User: The target is a bacterial FCP1 homology domain-containing protein, possibly just one domain of it, and the binder is a nanobody.

Target sequence: MKKIIIAFDCDGTLIKTEPYGQCNYIPNHRIVNLLKILYTFKNVKIIVWSGGGKDHAERTVEELELKKYIKGIYDKADCDLDVDIAIDDQHSFNLGKLNLIVKEK

Starting nanobody: QVQLQESGGGLVQAGGSLRLSCAASGSTSPIGIAGWYRQAPGKQRELVAVILGKRTIYADSVKGRFTISRDNAKNTVYLQMDSLRPEDTAVYYCNALFKGGSRDPYWGQGTQVTVSS

Computed backbone of the complex, before any changes:
């Protein structure tokens, strides 16, 4: 059975963008819930990546307690993985076969 | 401070060629992902090309005519534009994520490309 690889971005996607460069890992709850819903599908592999680097993506997964849902964590700028769906609050590089722009207020 | 600077734009007749450059300065990290976008007056900014390692991705409207490349020693990304058409007229912007740590991509200020018929 082929897996569908879905990538979630961190800043502005899983966590809120904060002023003055602050990062308190404040979750975007609806987007986190979307991730958890997608996890219930047997053919889905979820990864998390960040332009802020692998350590930032790892910290985001840890702070949001998402480790059990996540199959891989990457630096977006150093990841040559071809993903099926990229979920991001900005459409910068079209890194997925399908690219979904999500926003949470 | 990290900066991206585009150059190589200008006026060219249809069928002609231009080469755009996007030079990164102020960073000790190599570019990981870079892209070129363009924006024509009254239109939304659109993705033209992306380079990610050895992989390249192109918008359908430019496939076969445009080539993205990079020189890692100079931390510079290029867009070779051949067989130019009037509809390629736009301001061209580069952006990039650097390995190891930029949350948001850096953007250049843009360079004007004008293709006359």
């Amino acid at each position: 059975m082929k897996k569908i690889i879905i990538a979630f971005d961190c800043d502005g996607t899983l966590i809120k963008t904060e002023p003055y460069g602050q990062c308190n890992y404040i979750p975007n709850h609806r987007i986190v819930n979307l991730l958890k819903i997608l996890y219930t599908f047997k053919n889905v592999k979820i990864i998390v990546w960040s332009g802020g680097g692998k350590d930032h993506a790892e910290r985001t997964v840890e702070e949001l307690e998402l480790k059990k849902y996540i199959k891989g964590i990457y630096d977006k700028a150093d990841c040559d993985l071809d993903v099926d769906i990229a979920i991001d609050d900005q459409h910068s590089f079209n890194l997925g076969k399908l690219n979904l722009i999500v926003k949470e207020k | 401070q990290v900066q991206l600077q585009e150059s190589g734009g200008g006026l060219v007749q249809a069928g002609g060629s231009l080469r755009l450059s996007c030079a990164a300065s102020g960073s000790t990290s190599p570019i990981g992902i870079a892209g070129w976008y363009r924006q024509a007056p009254g239109k939304q900014r659109e993705l033209v090309a992306v380079i990610l390692g050895k992989r390249t991705i192109y918008a359908d409207s430019v496939k076969g005519r445009f080539t993205i490349s990079r020189d890692n020693a100079k931390n510079t990304v290029y867009l070779q534009m051949d067989s130019l058409r009037p509809e390629d007229t736009a301001v061209y912007y580069c952006n990039a994520l650097f390995k190891g740590g930029s949350r948001d991509p850096y953007w250049g200020q843009g360079t004007q490309v004008t293709v006359s018929s």

Where is the site?

Expert: It lies mostly on target loops: Asp11, Gly12, Thr17, Gly51 to Gly53, Lys76 to Asp82 and Asp89 to Leu95, plus Asp75 in a strand. It is rich in aspartates, with some hydrophobic side chains among them. Numbering is sequential along each chain and follows no antibody scheme. Every structure and binding effect here is computed, and none is measured.

User: The first trial is N95L, in the nanobody's CDR3, where Asn95 rests against target Phe93. What happens?

Expert: Predicted binding is improved, making this the best design so far. The new leucine also meets Phe93, and a nonpolar side chain probably suits that ring better than an amide. Elsewhere, binder Asp104 gains a hydrogen bond to target Gln90, while binder Arg103 loses its salt bridge to target Asp11.

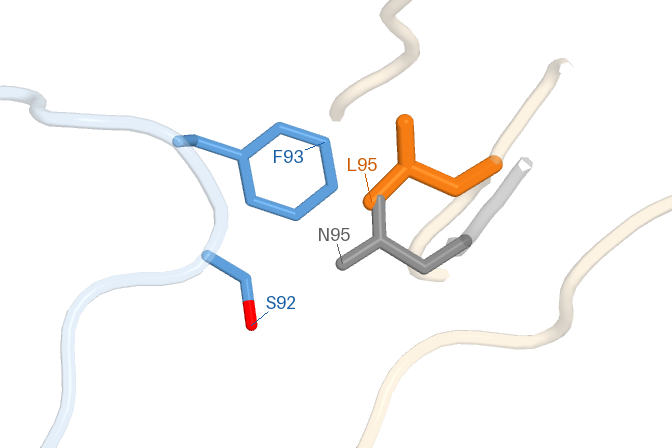
N95L beside target Ser92 and Phe93, with the old side chain gray, the new one orange and target residues blue. Throughout, dashed lines are the polar contacts of just the one model drawn; only those that persist from model to model count as bonds in the text.

User: In CDR2, Leu52 lies against target Cys79 and Asp80. What about L52M?

Expert: It ranks about level with the best design so far and is not kept. Methionine retains those contacts and also reaches target Trp49 and Leu95, but the wider reach brings no predicted gain.

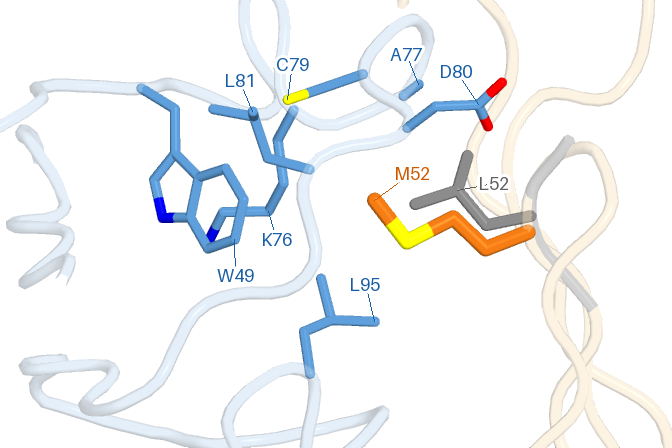
L52M with target Trp49, Cys79, Asp80 and Leu95.

User: Arg55, also in CDR2, forms a salt bridge with target Asp82 and hydrogen bonds to the backbone of target Leu81 and Leu95. How does R55F fare?

Expert: Predicted affinity falls sharply. The nanobody adopts a different pose, with phenylalanine only grazing target Lys97 and Leu98. The ring offers neither charge nor hydrogen bond donors, so an anchor is probably lost.

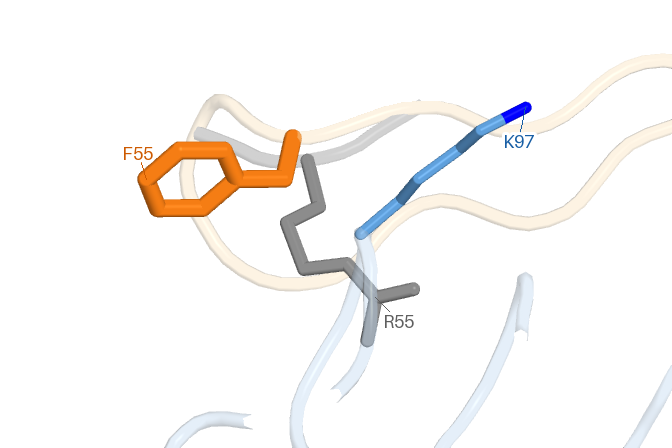
R55F near target Lys97, with the old binder superimposed on the new pose.

User: And T28S in CDR1, where Thr28 has no lasting contact with the target?

Expert: Predicted binding is unchanged, so threonine stays. Serine makes no consistent contact either, and removing a methyl group away from the interface would be expected to matter little.

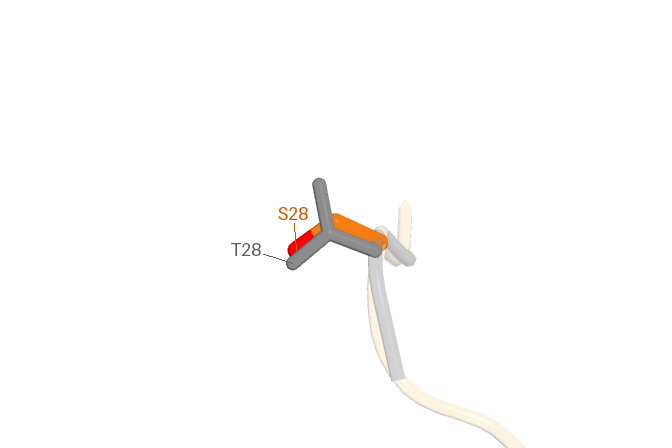
T28S, with no target residue close enough to draw.

User: Pro105 in CDR3 sits against target Phe93. What does P105F do?

Expert: It scores below the best design so far. Phenylalanine touches target Ser92 and Phe93, but binder Leu97 loses Phe93 and binder Asp104 loses its bond to target Gln90. The large ring may displace its neighbours.

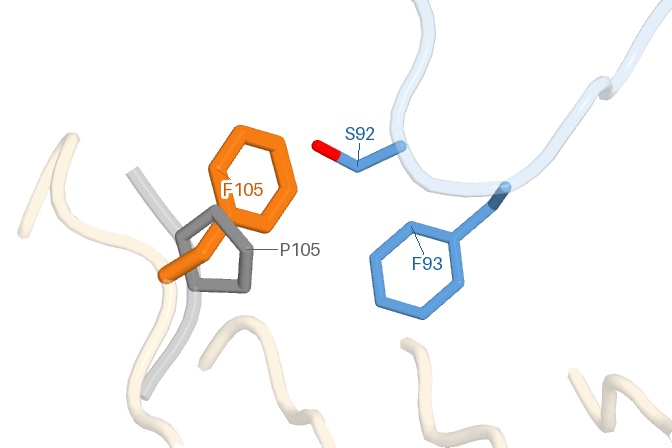
P105F with target Ser92 and Phe93.

User: What about G32H? Gly32 in CDR1 just brushes target Ala77.

Expert: That ranks far lower. Histidine hydrogen bonds to target Asp75 and leans on Ala77, but binder Arg55 loses its salt bridge to target Asp82 and its bond to the backbone of target Leu95. Making room for a side chain may shift the nanobody at the expense of existing contacts.

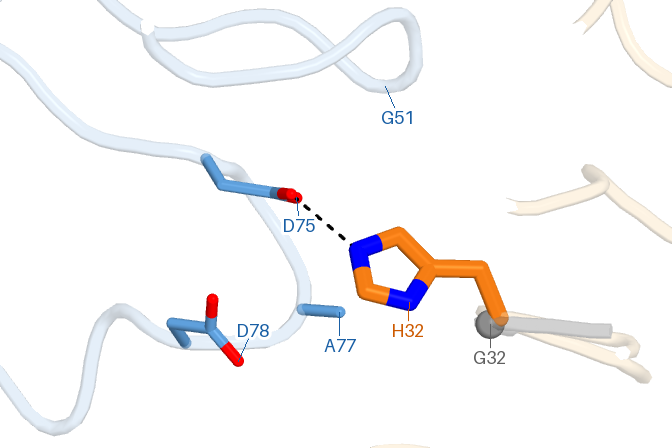
G32H with target Gly51, Asp75, Ala77 and Asp78, the old binder superimposed on the new pose.

User: Gly100 in CDR3 hydrogen bonds through its backbone to target Asp75. How does G100I compare?

Expert: Predicted binding is reduced. The bond disappears, and isoleucine finds no stable contact to replace it. The loop may need a backbone shape that is easy for glycine and hard for a branched residue.

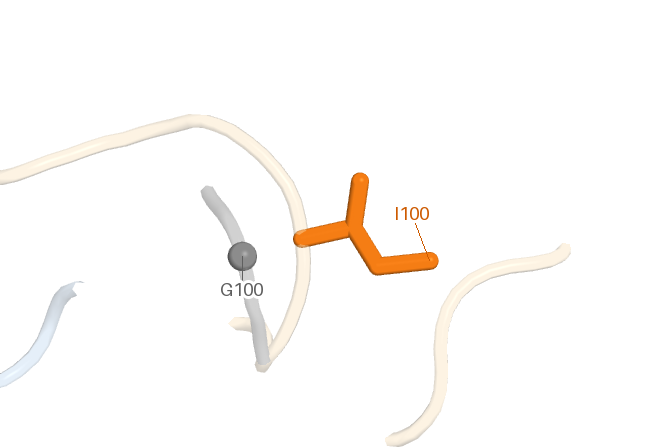
G100I, the old binder superimposed on the new pose, with no target residue close enough to draw.

User: What does R55Y do, given Arg55's links to target Leu81, Asp82 and Leu95?

Expert: The design scores far below the best design so far. Tyrosine only skims target Asp80. Its hydroxyl apparently cannot stand in for a charged group that donates hydrogen bonds in several directions.

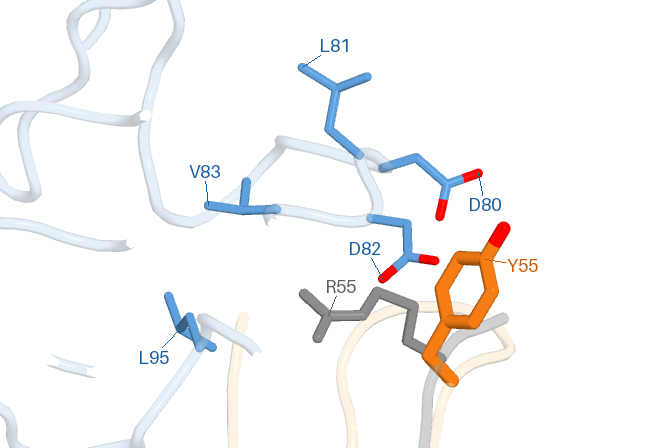
R55Y with target Asp80, Leu81, Asp82 and Leu95.

User: The nanobody's Gly53, in CDR2, makes glancing contact with target Asp80. What comes of G53V?

Expert: Predicted affinity rises, and the best design so far now carries N95L+G53V. Valine nestles against target Asp78, Cys79 and Asp80, and the backbones of binder Val53, Lys54 and Arg55 all gain hydrogen bonds to Asp80, though Arg55 loses its bond to target Leu95. Valine probably fills empty space and steadies CDR2, letting the backbone engage the aspartate.

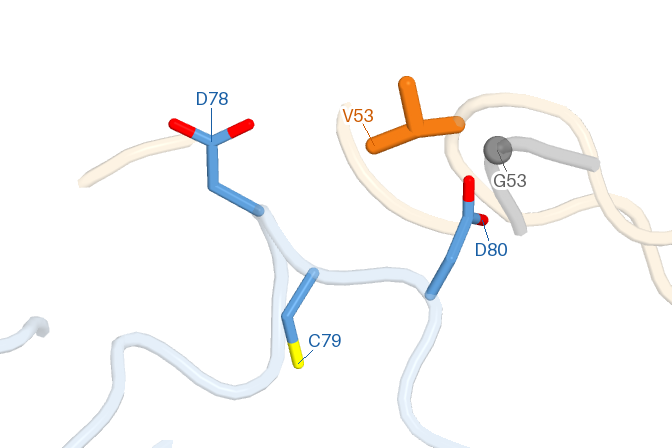
G53V with target Asp78, Cys79 and Asp80.

User: Ala96 in CDR3 is only marginally in contact with target Phe93. And with A96L?

Expert: It ranks lower. Leucine gets no better hold on Phe93, although binder Leu95 gains contact with target Ser92 and binder Leu97 with target Ala77. The contacts do not explain the drop.

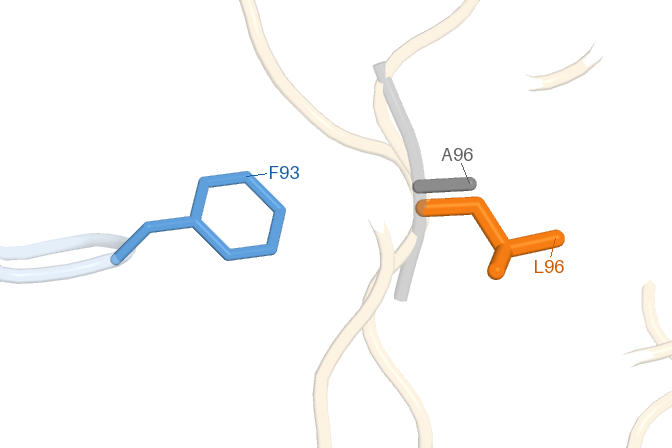
A96L with target Phe93.

User: Back at binder Gly32, at the edge of target Ala77, what does G32K give?

Expert: Predicted binding is reduced. Lysine forms a salt bridge with target Asp75, bonds to the backbone of target Gly51 and touches Ala77. However, binder Val53 moves toward Ala77 and loses target Cys79 and its hydrogen bond to Asp80. As with histidine, the new contacts seem to cost CDR2 part of its grip.

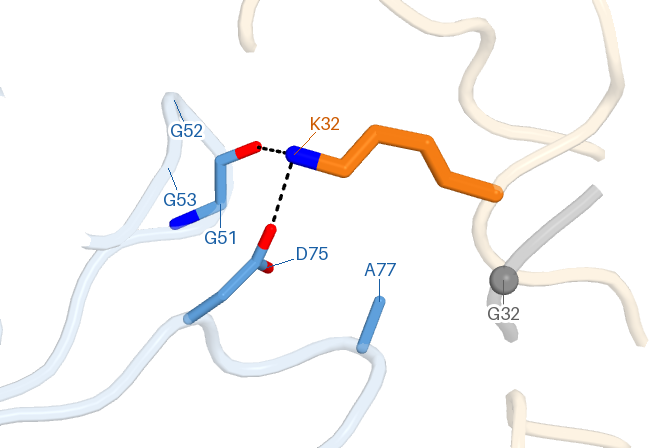
G32K with target Gly51, Asp75 and Ala77.

User: Leu97 in CDR3 rests on target Phe93. How does L97Y turn out?

Expert: Predicted affinity falls. Tyrosine spreads across target Gly51, Lys76, Ala77 and Phe93, but binder Gly100 loses its bond to target Asp75, and binder Arg103 switches its salt bridge from target Asp89 to Asp11. The bulkier ring may push CDR3 into a poorer fit.

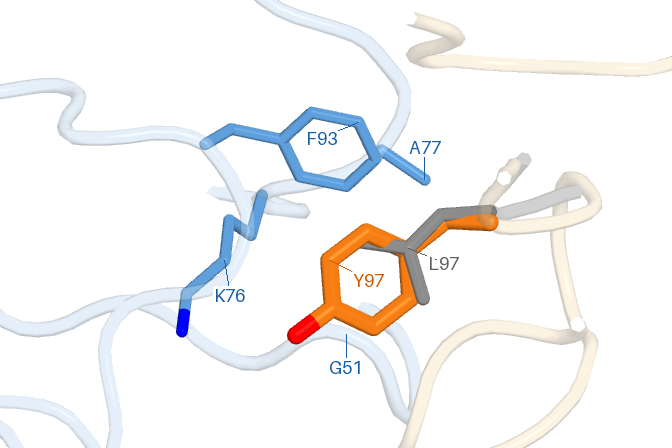
L97Y with target Gly51, Lys76, Ala77 and Phe93.

User: Binder Leu52 now touches target Asp80 and Leu95. What about L52Y?

Expert: This scores below the best design so far. Tyrosine keeps those contacts and adds a hydrogen bond to the backbone of target Leu95, while binder Ile33 loses target Lys76. A rigid ring may fit poorly here, though the contacts leave the cause uncertain.

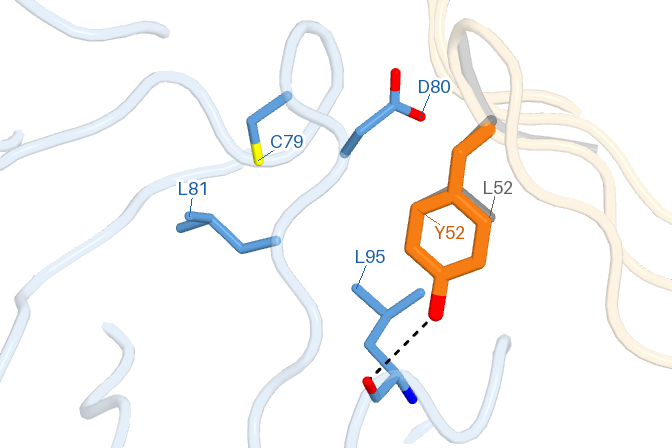
L52Y with target Cys79, Asp80, Leu81 and Leu95.

User: Binder Arg55 currently hydrogen bonds to target Asp80 and Leu81 and pairs with Asp82. What happens with R55Q?

Expert: Predicted binding is reduced. Glutamine makes only faint contact with Asp80 and Leu81. It can donate hydrogen bonds but is shorter and neutral, which suggests that polarity alone cannot replace arginine's reach and charge.

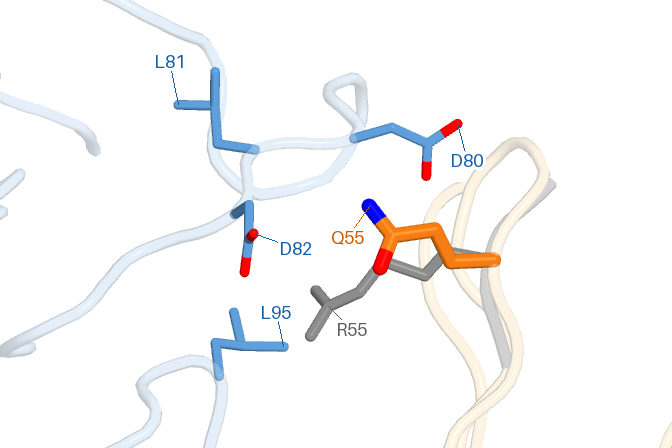
R55Q with target Asp80, Leu81, Asp82 and Leu95.

User: L95N restores the nanobody's original asparagine where leucine lies against target Phe93. How does that compare?

Expert: It ranks much lower. Asparagine still touches Phe93, but binder Gly100 loses its bond to target Asp75 and binder Pro105 loses target Ser92. Together with the first trial, this suggests that the position prefers a hydrophobic side chain, with or without G53V.

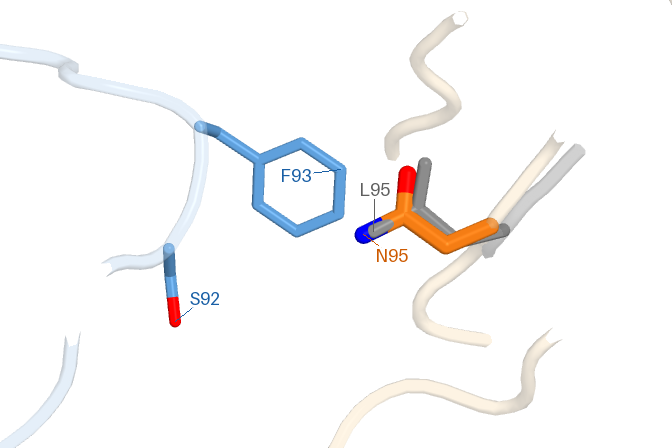
L95N with target Ser92 and Phe93.

User: And P105T, with binder Pro105 now against target Ser92 and Phe93?

Expert: Predicted affinity holds about steady, and proline is retained. Threonine keeps the Phe93 contact, while the bonds from binder Gly100 to target Asp75 and binder Asp104 to target Gln90 disappear. Those bonds therefore seem dispensable in this setting, and the trouble with phenylalanine was more likely its bulk than the loss of proline.

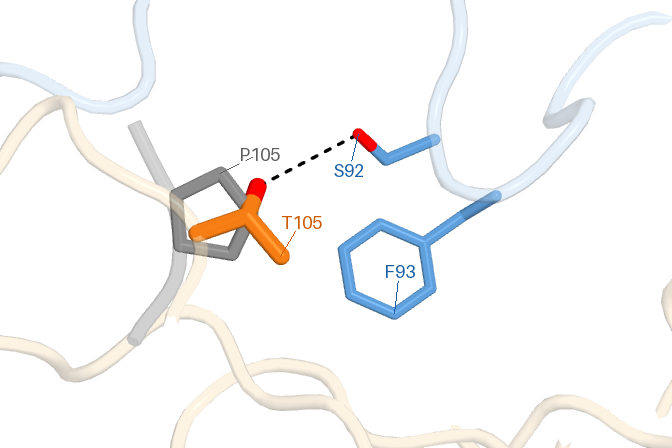
P105T with target Ser92 and Phe93.

User: Val50 in CDR2 also sits against target Phe93. What does V50N do?

Expert: The design ranks lower. Asparagine touches Phe93 and hydrogen bonds to its backbone, but binder Leu47 loses target Phe93 and Asn94, and binder Lys99 loses close contact with target Asp78. As at binder position 95, an amide seems a poorer neighbour for the ring than a hydrocarbon.

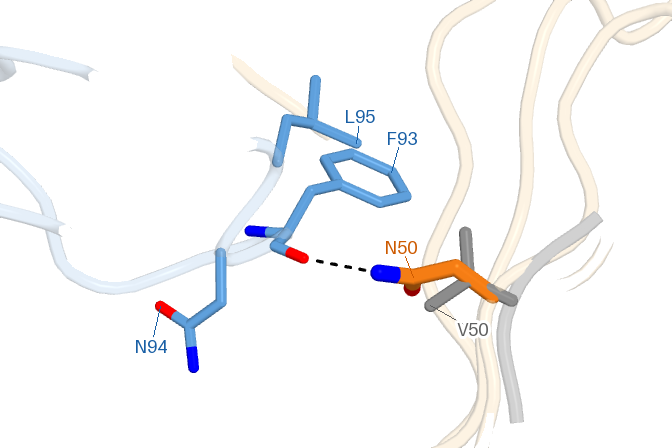
V50N with target Phe93, Asn94 and Leu95.

User: How does R55Y fare with Val53 present and Arg55 engaging target Asp80, Leu81 and Asp82?

Expert: Predicted affinity again falls steeply. Tyrosine rests on Asp80 without the salt bridge or hydrogen bonds. Binder Leu52 also loses target Asp80 and Leu95, and binder Val53 loses target Asp78, suggesting that arginine helps seat the surrounding loop.

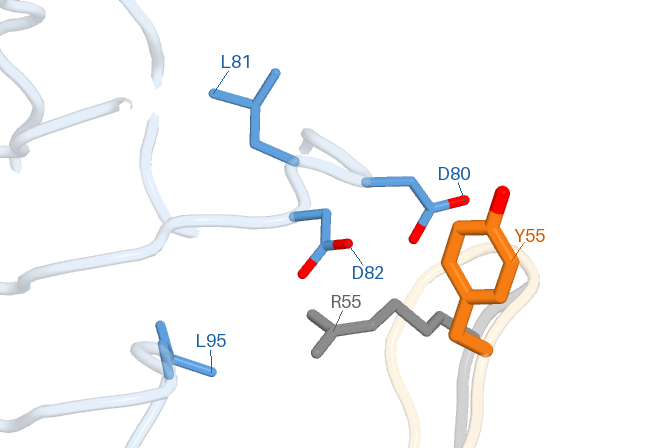
R55Y with target Asp80, Leu81, Asp82 and Leu95.

User: And L52M in this background, where binder Leu52 touches target Asp80 and Leu95?

Expert: It scores above the best design so far and is kept. Methionine holds those contacts and adds target Cys79. The same mutation made no clear difference before G53V, so valine may position the loop where a flexible, unbranched side chain can fit usefully.

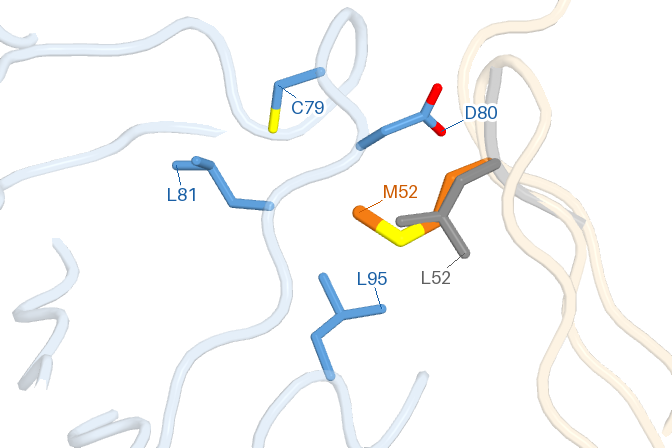
L52M with target Cys79, Asp80, Leu81 and Leu95.

User: Which design is best overall?

Expert: The one carrying L52M+G53V+N95L. It ranks far higher than the start and its interface is predicted with confidence, though real binding remains unknown.

Final nanobody: QVQLQESGGGLVQAGGSLRLSCAASGSTSPIGIAGWYRQAPGKQRELVAVIMVKRTIYADSVKGRFTISRDNAKNTVYLQMDSLRPEDTAVYYCLALFKGGSRDPYWGQGTQVTVSS

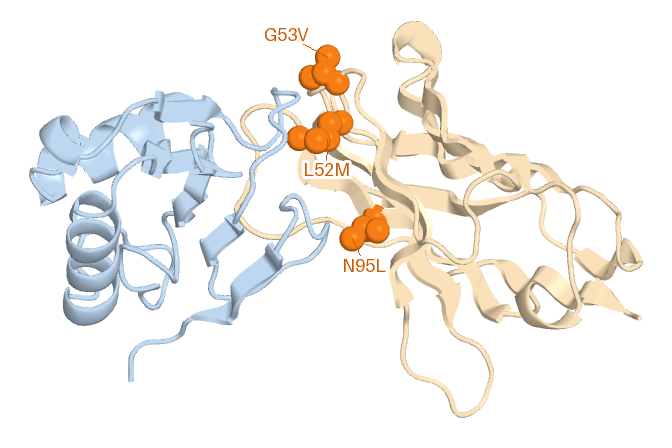
The final complex, target pale blue and binder pale orange, with side chains that differ from the start as orange spheres.

User: What does this target want from a binder?

Expert: The predictions favor a hydrophobic cradle around target Phe93, made of binder Ile33, Leu47, Val50, Leu95, Leu97 and Pro105. Aliphatic side chains do better than asparagine at 50 and 95, and threonine is tolerated at 105.

Along target Asp78 to Asp82, they favor a compact valine at binder position 53, methionine beside it at 52, and CDR2 backbone hydrogen bonds to Asp80. Binder Arg55 appears to anchor this stretch through target Asp82, since every replacement tried reduces predicted binding. The final model also pairs binder Lys99 with target Asp78 and binder Arg103 with target Asp89, and bonds binder Tyr37 to the backbone of target Ser92, though no trial mutates those residues.

The predictions argue for keeping glycine at binder positions 32 and 100 and alanine at 96, and for avoiding aromatic rings at 52, 55, 97 and 105. An added hydrogen bond or salt bridge is no assurance of better predicted binding, especially when it loosens contacts already in place.